Designing a nanobody against a MIP18 family-like protein

The nanobody covers a mixed surface on the MIP18 family-like domain-containing protein from Candidatus Micrarchaeota: exposed strands, flanked by loops and helices that carry both charged and nonpolar side chains. All structures and binding effects described here are computed rather than measured.

Target sequence: MLTKKDVVDVLMGCKDPELDADIVNLGLIYGISIAEGKDVKVTLTMTSAMCPVTSLILADAQLRLEGLPGVGKVELDLVWDPMWNPDMMSDELKYRNT

Starting nanobody: QVQLQESGGGLVQAGGSLRLSCTASGRPYSIYEMGWFRQAPGKEREFVATVNLLIDDEDYADSVKGRFTISRDNAKNTVYLQMNSLKPEDTAVYYCAAGRFPVGDEEDYFKYWGQGTQVTVSS

Predicted starting complex, target first:
Amino acid sequence: MLTKKDVVDVLMGCKDPELDADIVNLGLIYGISIAEGKDVKVTLTMTSAMCPVTSLILADAQLRLEGLPGVGKVELDLVWDPMWNPDMMSDELKYRNT
Amino acid sequence: QVQLQESGGGLVQAGGSLRLSCTASGRPYSIYEMGWFRQAPGKEREFVATVNLLIDDEDYADSVKGRFTISRDNAKNTVYLQMNSLKPEDTAVYYCAAGRFPVGDEEDYFKYWGQGTQVTVSS
């Protein structure tokens, strides 16, 4: 059966190419639900509504999740409320150049 | 640093109810999930319930579904666990937990922990 950790680990491979950071450490993942141990729904956002690479990131996340062993249906739910802010990034990412 | 303070534990007869409270103080600004874990004597700590503070999703352990309800009061930085139809098997120390990743029913995602409150359900 799939776990939320399995999903998080996969999403850590999914990077925002403009920020050179994965979407988990950016704080873009707002929620994960797994139905019947296989059907995955990820609720996520972007750093702004004007992000030019949104469709690229969503396609990458979709493909990576569809590669999970035993996965069923994969749904990505892009939301804008609450709006992302920089405090949502991991400490490692916030302070990587200091 | 975030501090979590539980209250509301005690002794109750089987079939009874208790309401636990957990208040976050200090710097709670980057807490996006809060929840409850419990540990019975001689057992590993186990997940009970969480609430996702970003999207209001709730999650419950199978053993408590339909009997326990998690809720929150954002103005007070407080979450509650309403425990109904209590059984002797619910006897444990109940820990409030808080984390920065709103995706956890996994203990490892919770950075902050309270000291625990004892719940004892007599048969």
């Amino acid at each position: 059966m799939l776990t939320k950790k399995d999903v998080v680990d996969v999403l850590m491979g999914c990077k925002d190419p403009e920020l050179d950071a994965d979407i988990v450490n950016l704080g873009l993942i707002y929620g994960i639900s797994i139905a019947e141990g296989k059907d995955v729904k990820v609720t996520l956002t972007m750093t702004s509504a004007m992000c030019p690479v949104t469709s690229l990131i969503l396609a990458d996340a979709q493909l990576r999740l569809e590669g999970l062993p035993g996965v069923g249906k994969v749904e990505l739910d892009l939301v804008w409320d609450p709006m992302w802010n920089p405090d949502m990034m991991s400490d490692e990412l916030k302070y990587r150049n200091t | 640093q975030v501090q979590l303070q539980e209250s509301g534990g005690g002794l109750v007869q089987a079939g009874g109810s208790l309401r636990l409270s957990c208040t976050a103080s200090g710097r709670p600004y980057s807490i996006y999930e809060m929840g409850w874990f419990r540990q019975a004597p001689g057992k590993e700590r186990e997940f009970v319930a969480t609430v996702n503070l970003l999207i209001d999703d709730e999650d419950y352990a199978d053993s408590v579904k339909g009997r326990f309800t998690i809720s929150r009061d954002n103005a007070k930085n407080t979450v509650y666990l309403q425990m109904n139809s209590l059984k002797p098997e619910d006897t444990a120390v109940y820990y409030c937990a808080a984390g920065r990743f709103p995706v956890g029913d996994e203990e490892d995602y919770f950075k902050y922990w309270g000291q625990g409150t004892q719940v004892t359900v007599s048969s």

Numbering runs sequentially along each chain, without an antibody scheme. At the start, the binder's CDR1 rests Y32 on target M88. In CDR2, N52, L54 and I55 gather around target Y30, and D59 pairs with target K4. In CDR3, R100 hydrogen-bonds to the backbone of target D87 and M89, while P102 and V103 lie along the target's Y30–I32 strand. Each round mutates the template, the best design so far, and is compared with it.

Round 1. What happens with N52→G and R100→Q? Result: Predicted affinity falls, and the template stays. Glycine cannot make N52's hydrogen bond to the backbone of target Y30. Q100 leaves target D87 and M89 for S90 and the backbone of D91, shedding a like-charge approach to K94. The lost CDR2 bond may be the cost, but neither mutation is tested alone.

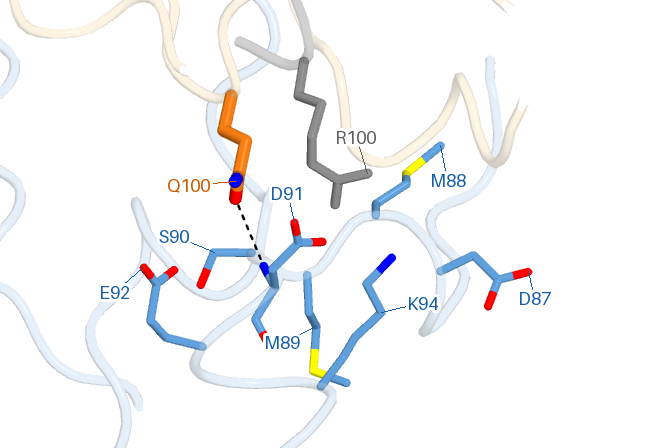
R100→Q beside target D87, M89, S90 and D91, with the old side chain gray, the new one orange and target residues blue. Here and below, any dashes link polar atoms that lie close in one sampled model; the text follows the consensus of the predictions, so the two can differ.

Round 2. How does the binder fare with L54→W and K111→R? Result: The pair is strongly disfavored by the calculation. Leucine touches target Y30 and P82, whereas tryptophan keeps only P82, and the binder shifts, pulling its Y32 off target M88. The large ring may fit poorly here. Position 111 has little contact with either side chain.

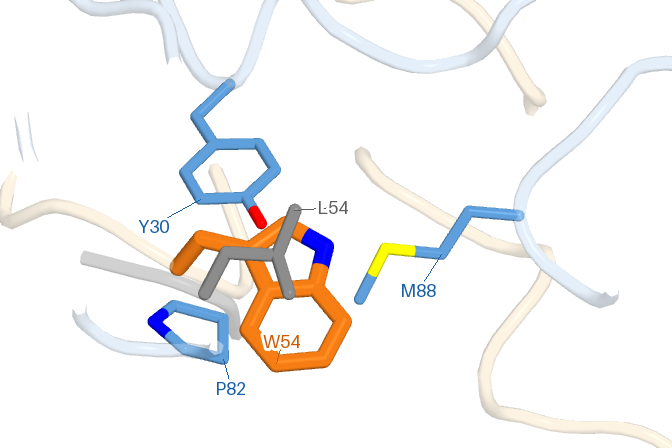
L54→W near target Y30, P82 and M88.

Round 3. What do N52→G, I55→V and R100→Q do together? Result: They are predicted to weaken binding. The hydrogen bond from position 52 disappears again, and the shorter V55 no longer reaches target Y30 or T43. Q100 again finds target S90 and D91. Adding valine to the mutations of round 1 leaves the verdict unchanged.

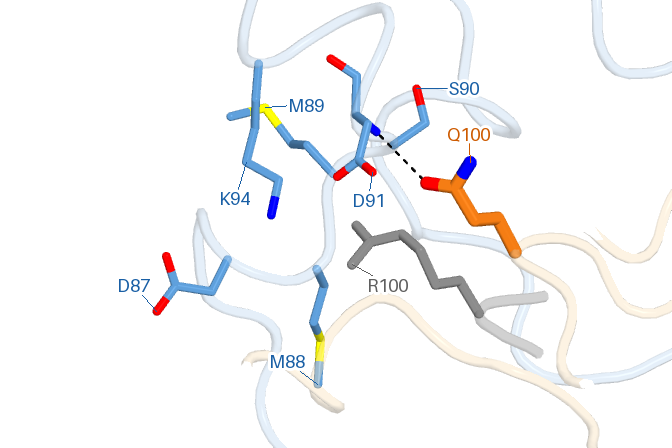
R100→Q with target D87, M89, S90 and D91.

Round 4. And L54→N with I55→V and R100→Q? Result: Predicted affinity is about the same, so the template is kept. N54 and V55 both touch target Y30, and Q100 bonds to the backbone of target D91. Since this variant keeps N52, suspicion for the earlier losses falls on glycine, although position 54 also differs.

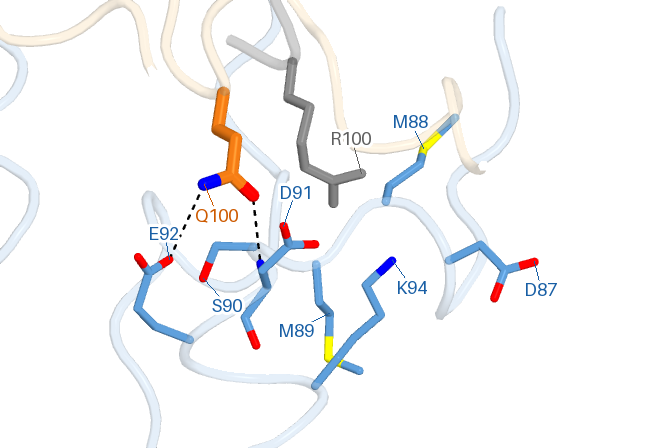
R100→Q among target D87, M89, S90, D91 and K94.

Round 5. What follows from L54→W, D105→Q and Y109→W? Result: This variant is expected to be a weaker binder. W109 gains packing on target K5, V8 and M12, and Q105 gives up a marginal contact with target K4. As in round 2, W54 holds target P82 but loses Y30, again suggesting a poor fit.

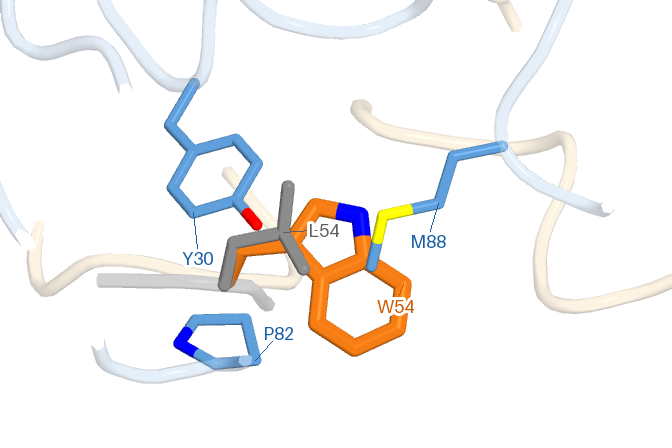
L54→W alongside target Y30, P82 and M88.

Round 6. Suppose CDR2 takes N52→G, L54→F and I55→V? Result: The variant is far less likely to bind, by the model. No reliable placement emerges, so its contacts cannot be read. All three positions surround target Y30 in the template, and changing them together may remove an anchor.

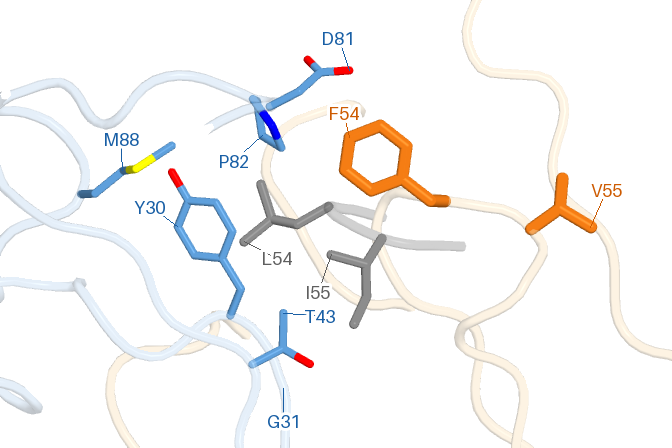
L54→F and I55→V near target Y30, T43 and P82, with the variant laid onto the earlier design's pose.

Round 7. How do L54→A, P102→A and V103→T fare? Result: Predicted affinity falls sharply. A54 still touches target Y30 and P82, but A102 and T103 lose hold of the target's Y30–I32 strand. Proline stiffens a loop and valine offers a nonpolar surface, so the replacements plausibly loosen the tip of CDR3.

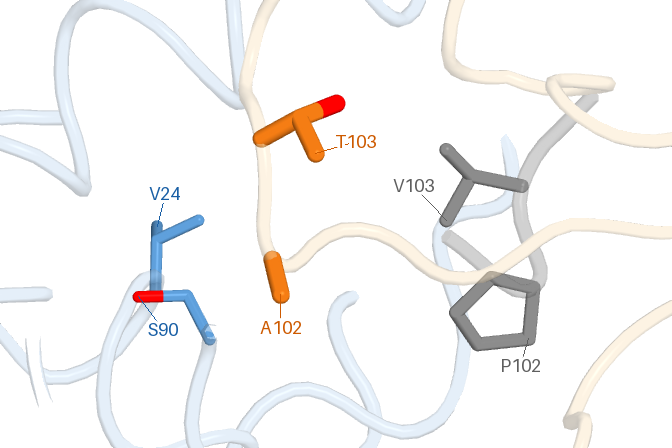
P102→A and V103→T near target V24 and S90, with the old binder laid onto the new pose.

Round 8. What comes of Y29→A, Y32→R and F101→Y? Result: The set is predicted to strengthen binding and becomes the template. A29 settles against target D87, where tyrosine had no lasting contact. R32 trades packing on target M88 for hydrogen bonds to the backbone of target G27 and I29, a job that suits arginine's long, donor-rich side chain. Where phenylalanine only grazed target V24, Y101 rests on V8, M12 and V24. Any of the three could contribute.

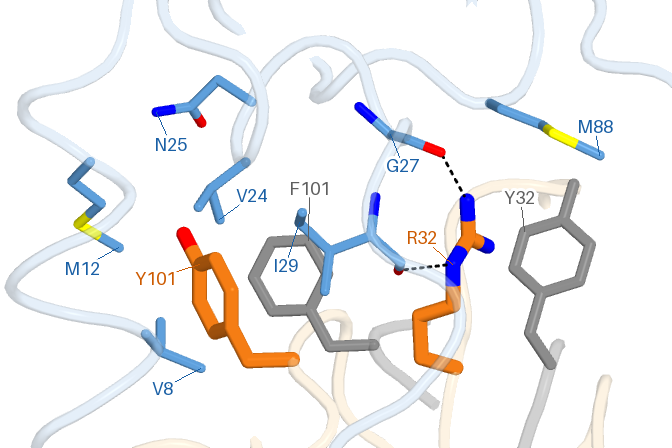
Y32→R and F101→Y with target V8, M12, V24, G27 and I29.

Round 9. What is the effect of I55→V and P102→D? Result: The calculation favors the pair, and both carry forward. V55 keeps target T43 but releases G31. D102 leaves target G31 and I32 for the more polar N25 and S90. Y101 moves onto target I29 and G31, and binder E33 forms a salt bridge with target K4. The gain may come from this rearrangement as a whole.

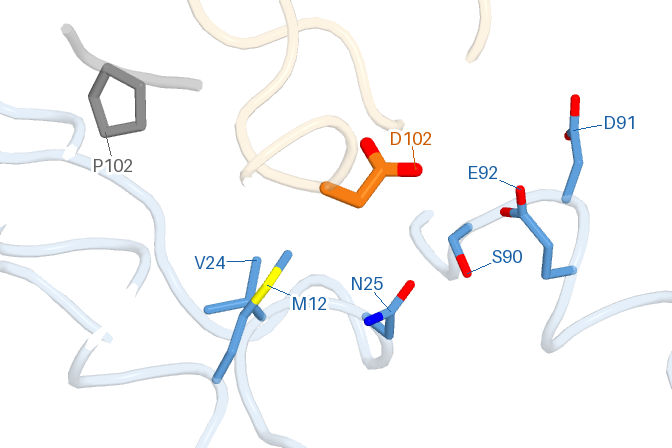
P102→D near target N25 and S90, with the old binder laid onto the new pose.

Round 10. What about A29→P, E33→W and V55→L? Result: A much weaker binder is expected. Uncharged tryptophan cannot keep E33's salt bridge to target K4. P29 retains target D87 but loses M88, and although L55 adds target Y30, binder Y101 comes away from target V8, I29 and G31. These losses probably outweigh the added packing.

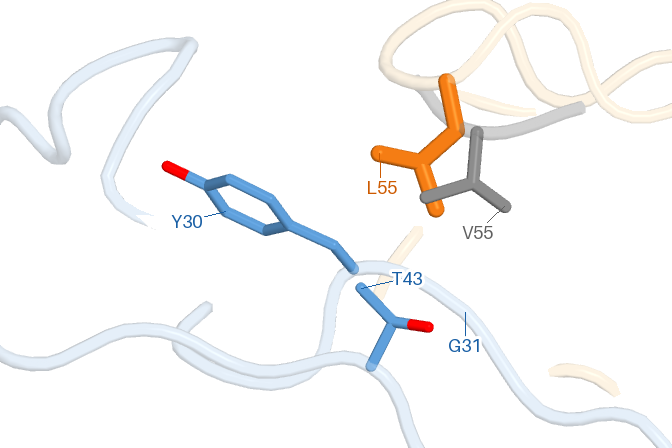
V55→L beside target Y30, G31 and T43.

Round 11. How do A29→L and G99→S compare? Result: Predicted binding is essentially unchanged, and the template stands. L29 still touches target D87, while position 99 stays off the target. Binder D57 replaces E33 as the partner of target K4, suggesting that this lysine can be served by different acids.

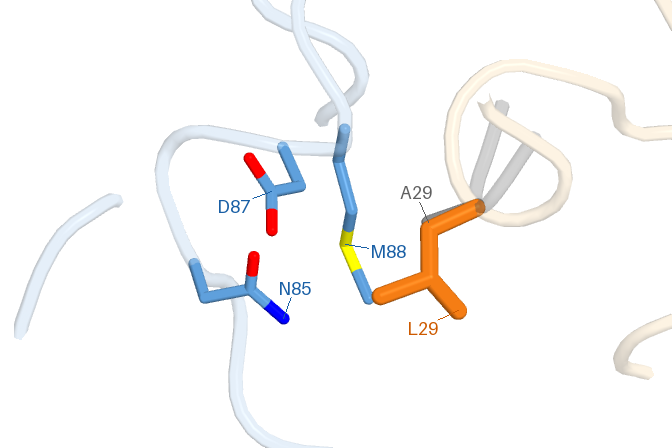
A29→L near target N85, D87 and M88.

Round 12. What do S30→G and R100→K bring? Result: They are predicted to weaken binding greatly. K100 preserves the salt bridge that R100 now makes with target D91, and position 30 only brushes the target before and after. These contacts do not explain the drop, though the binder shifts and Y101 leaves target I29 and G31.

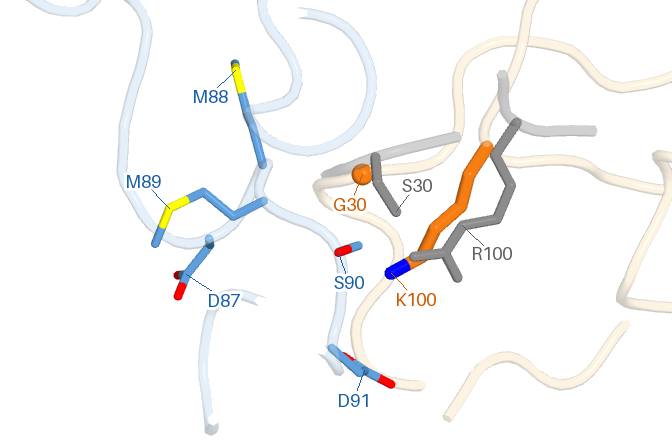
R100→K and S30→G beside target D87, M88 and D91.

Round 13. How does the model judge E33→W with D102→H? Result: Predicted affinity drops steeply. W33 gives up the salt bridge to target K4, though binder D57 takes it over. H102 abandons target N25 and S90 and merely skims V8. As in round 10, tryptophan at 33 coincides with Y101 slipping off the strand, so its bulk may matter more than the missing charge.

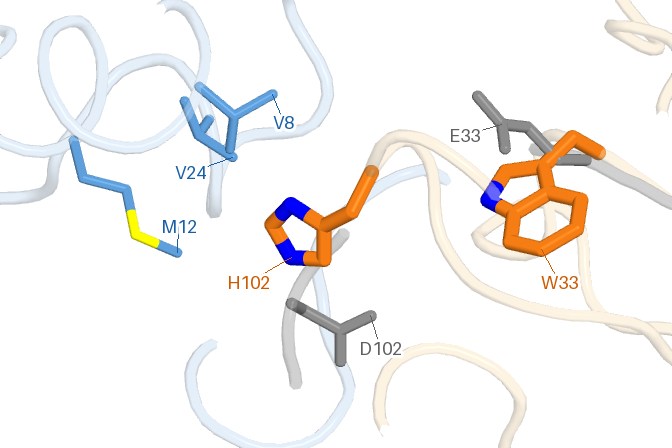
D102→H and E33→W with target V8, M12 and V24, the old binder laid onto the new pose.

Round 14. What happens with V55→F and Y101→H? Result: By the model, binding becomes much less likely. F55 adds target Y30 to its contact with T43. H101 keeps target I29 and G31 and bonds to the I29 backbone, but loses tyrosine's packing on V8 and I32 and its bond to the I32 backbone. The smaller, more polar ring may cover this patch poorly, though F55 could share the blame.

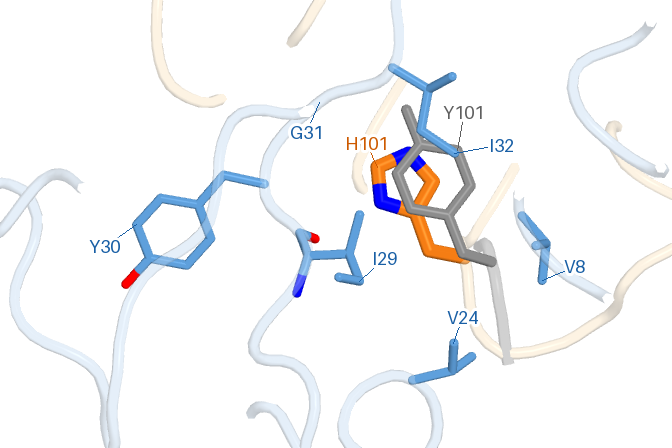
Y101→H among target V8, I29, G31 and I32.

Round 15. Where do I31→L, R100→Q and D102→P lead? Result: Predicted affinity rises, and this becomes the template. Q100 exchanges the salt bridge with target D91 for hydrogen bonds to its side chain and backbone, and rests on S90. The restored P102 packs on target V8, G31 and I32, while position 31 remains out of contact. In the shifted pose, binder R27 reaches target K94 and Y95, and binder S30 bonds backbone to backbone with target D87. Glutamine brought no gain in earlier combinations, so its value probably depends on its neighbors.

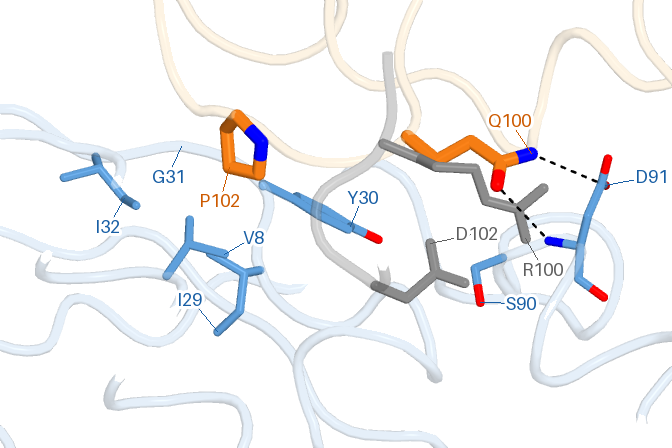
D102→P and R100→Q with target V8, G31, I32, S90 and D91, the old binder laid onto the new pose.

Round 16. What do D57→L and Y101→W do? Result: The pair is disfavored by the calculation and is not kept. L57 packs on target G31, I32 and S33 but sacrifices the salt bridge to K4. W101 keeps target M12 and V24 while losing S90 and tyrosine's hydrogen bond to N25. Binder R27 also loses its bonds to target D87, M89 and D91. The new nonpolar contacts seem not to repay the polar ones lost.

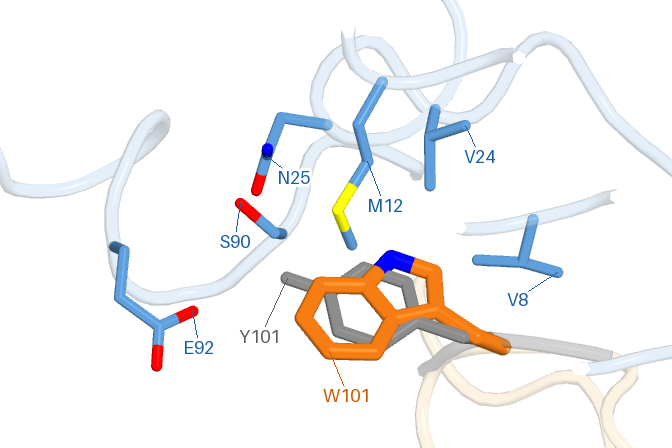
Y101→W near target M12, V24, N25 and S90.

The best design comes from round 15 and is expected to be a far stronger binder than the start, with a confidently modelled interface. It carries Y29→A, I31→L, Y32→R, I55→V, R100→Q and F101→Y, with proline back at 102.

Final nanobody: QVQLQESGGGLVQAGGSLRLSCTASGRPASLREMGWFRQAPGKEREFVATVNLLVDDEDYADSVKGRFTISRDNAKNTVYLQMNSLKPEDTAVYYCAAGQYPVGDEEDYFKYWGQGTQVTVSS

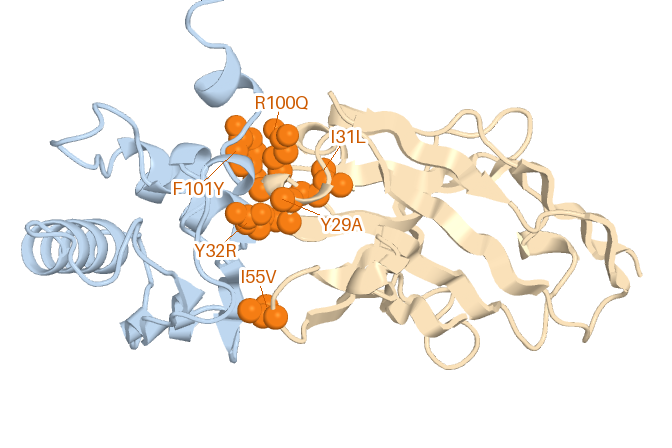
The final complex, with the target pale blue, the binder pale orange and side chains that differ from the start as orange spheres.

What does this target want? The predictions favor a binder that meets its exposed backbone with hydrogen-bond donors: N52 for target Y30, R32 for target G27 and I29, and R27 and Q100 for the target's D87–D91 stretch. They favor modest side chains, L54 and V55, against target Y30 and T43, and acids such as D57 and D59 facing target K4. In CDR3, they favor tyrosine at 101, combining packing on target M12 and V24 with a hydrogen bond to N25, followed by compact, nonpolar P102 and V103 near target V8. Aspartate also serves at 102 in a different pose.

The predictions discourage glycine at binder position 52, aromatic rings at 54, leucine or phenylalanine at 55, tryptophan at 33, and histidine or tryptophan at 101. Because every mutation is tested in company and the pose often moves, these are preferences inferred from combinations.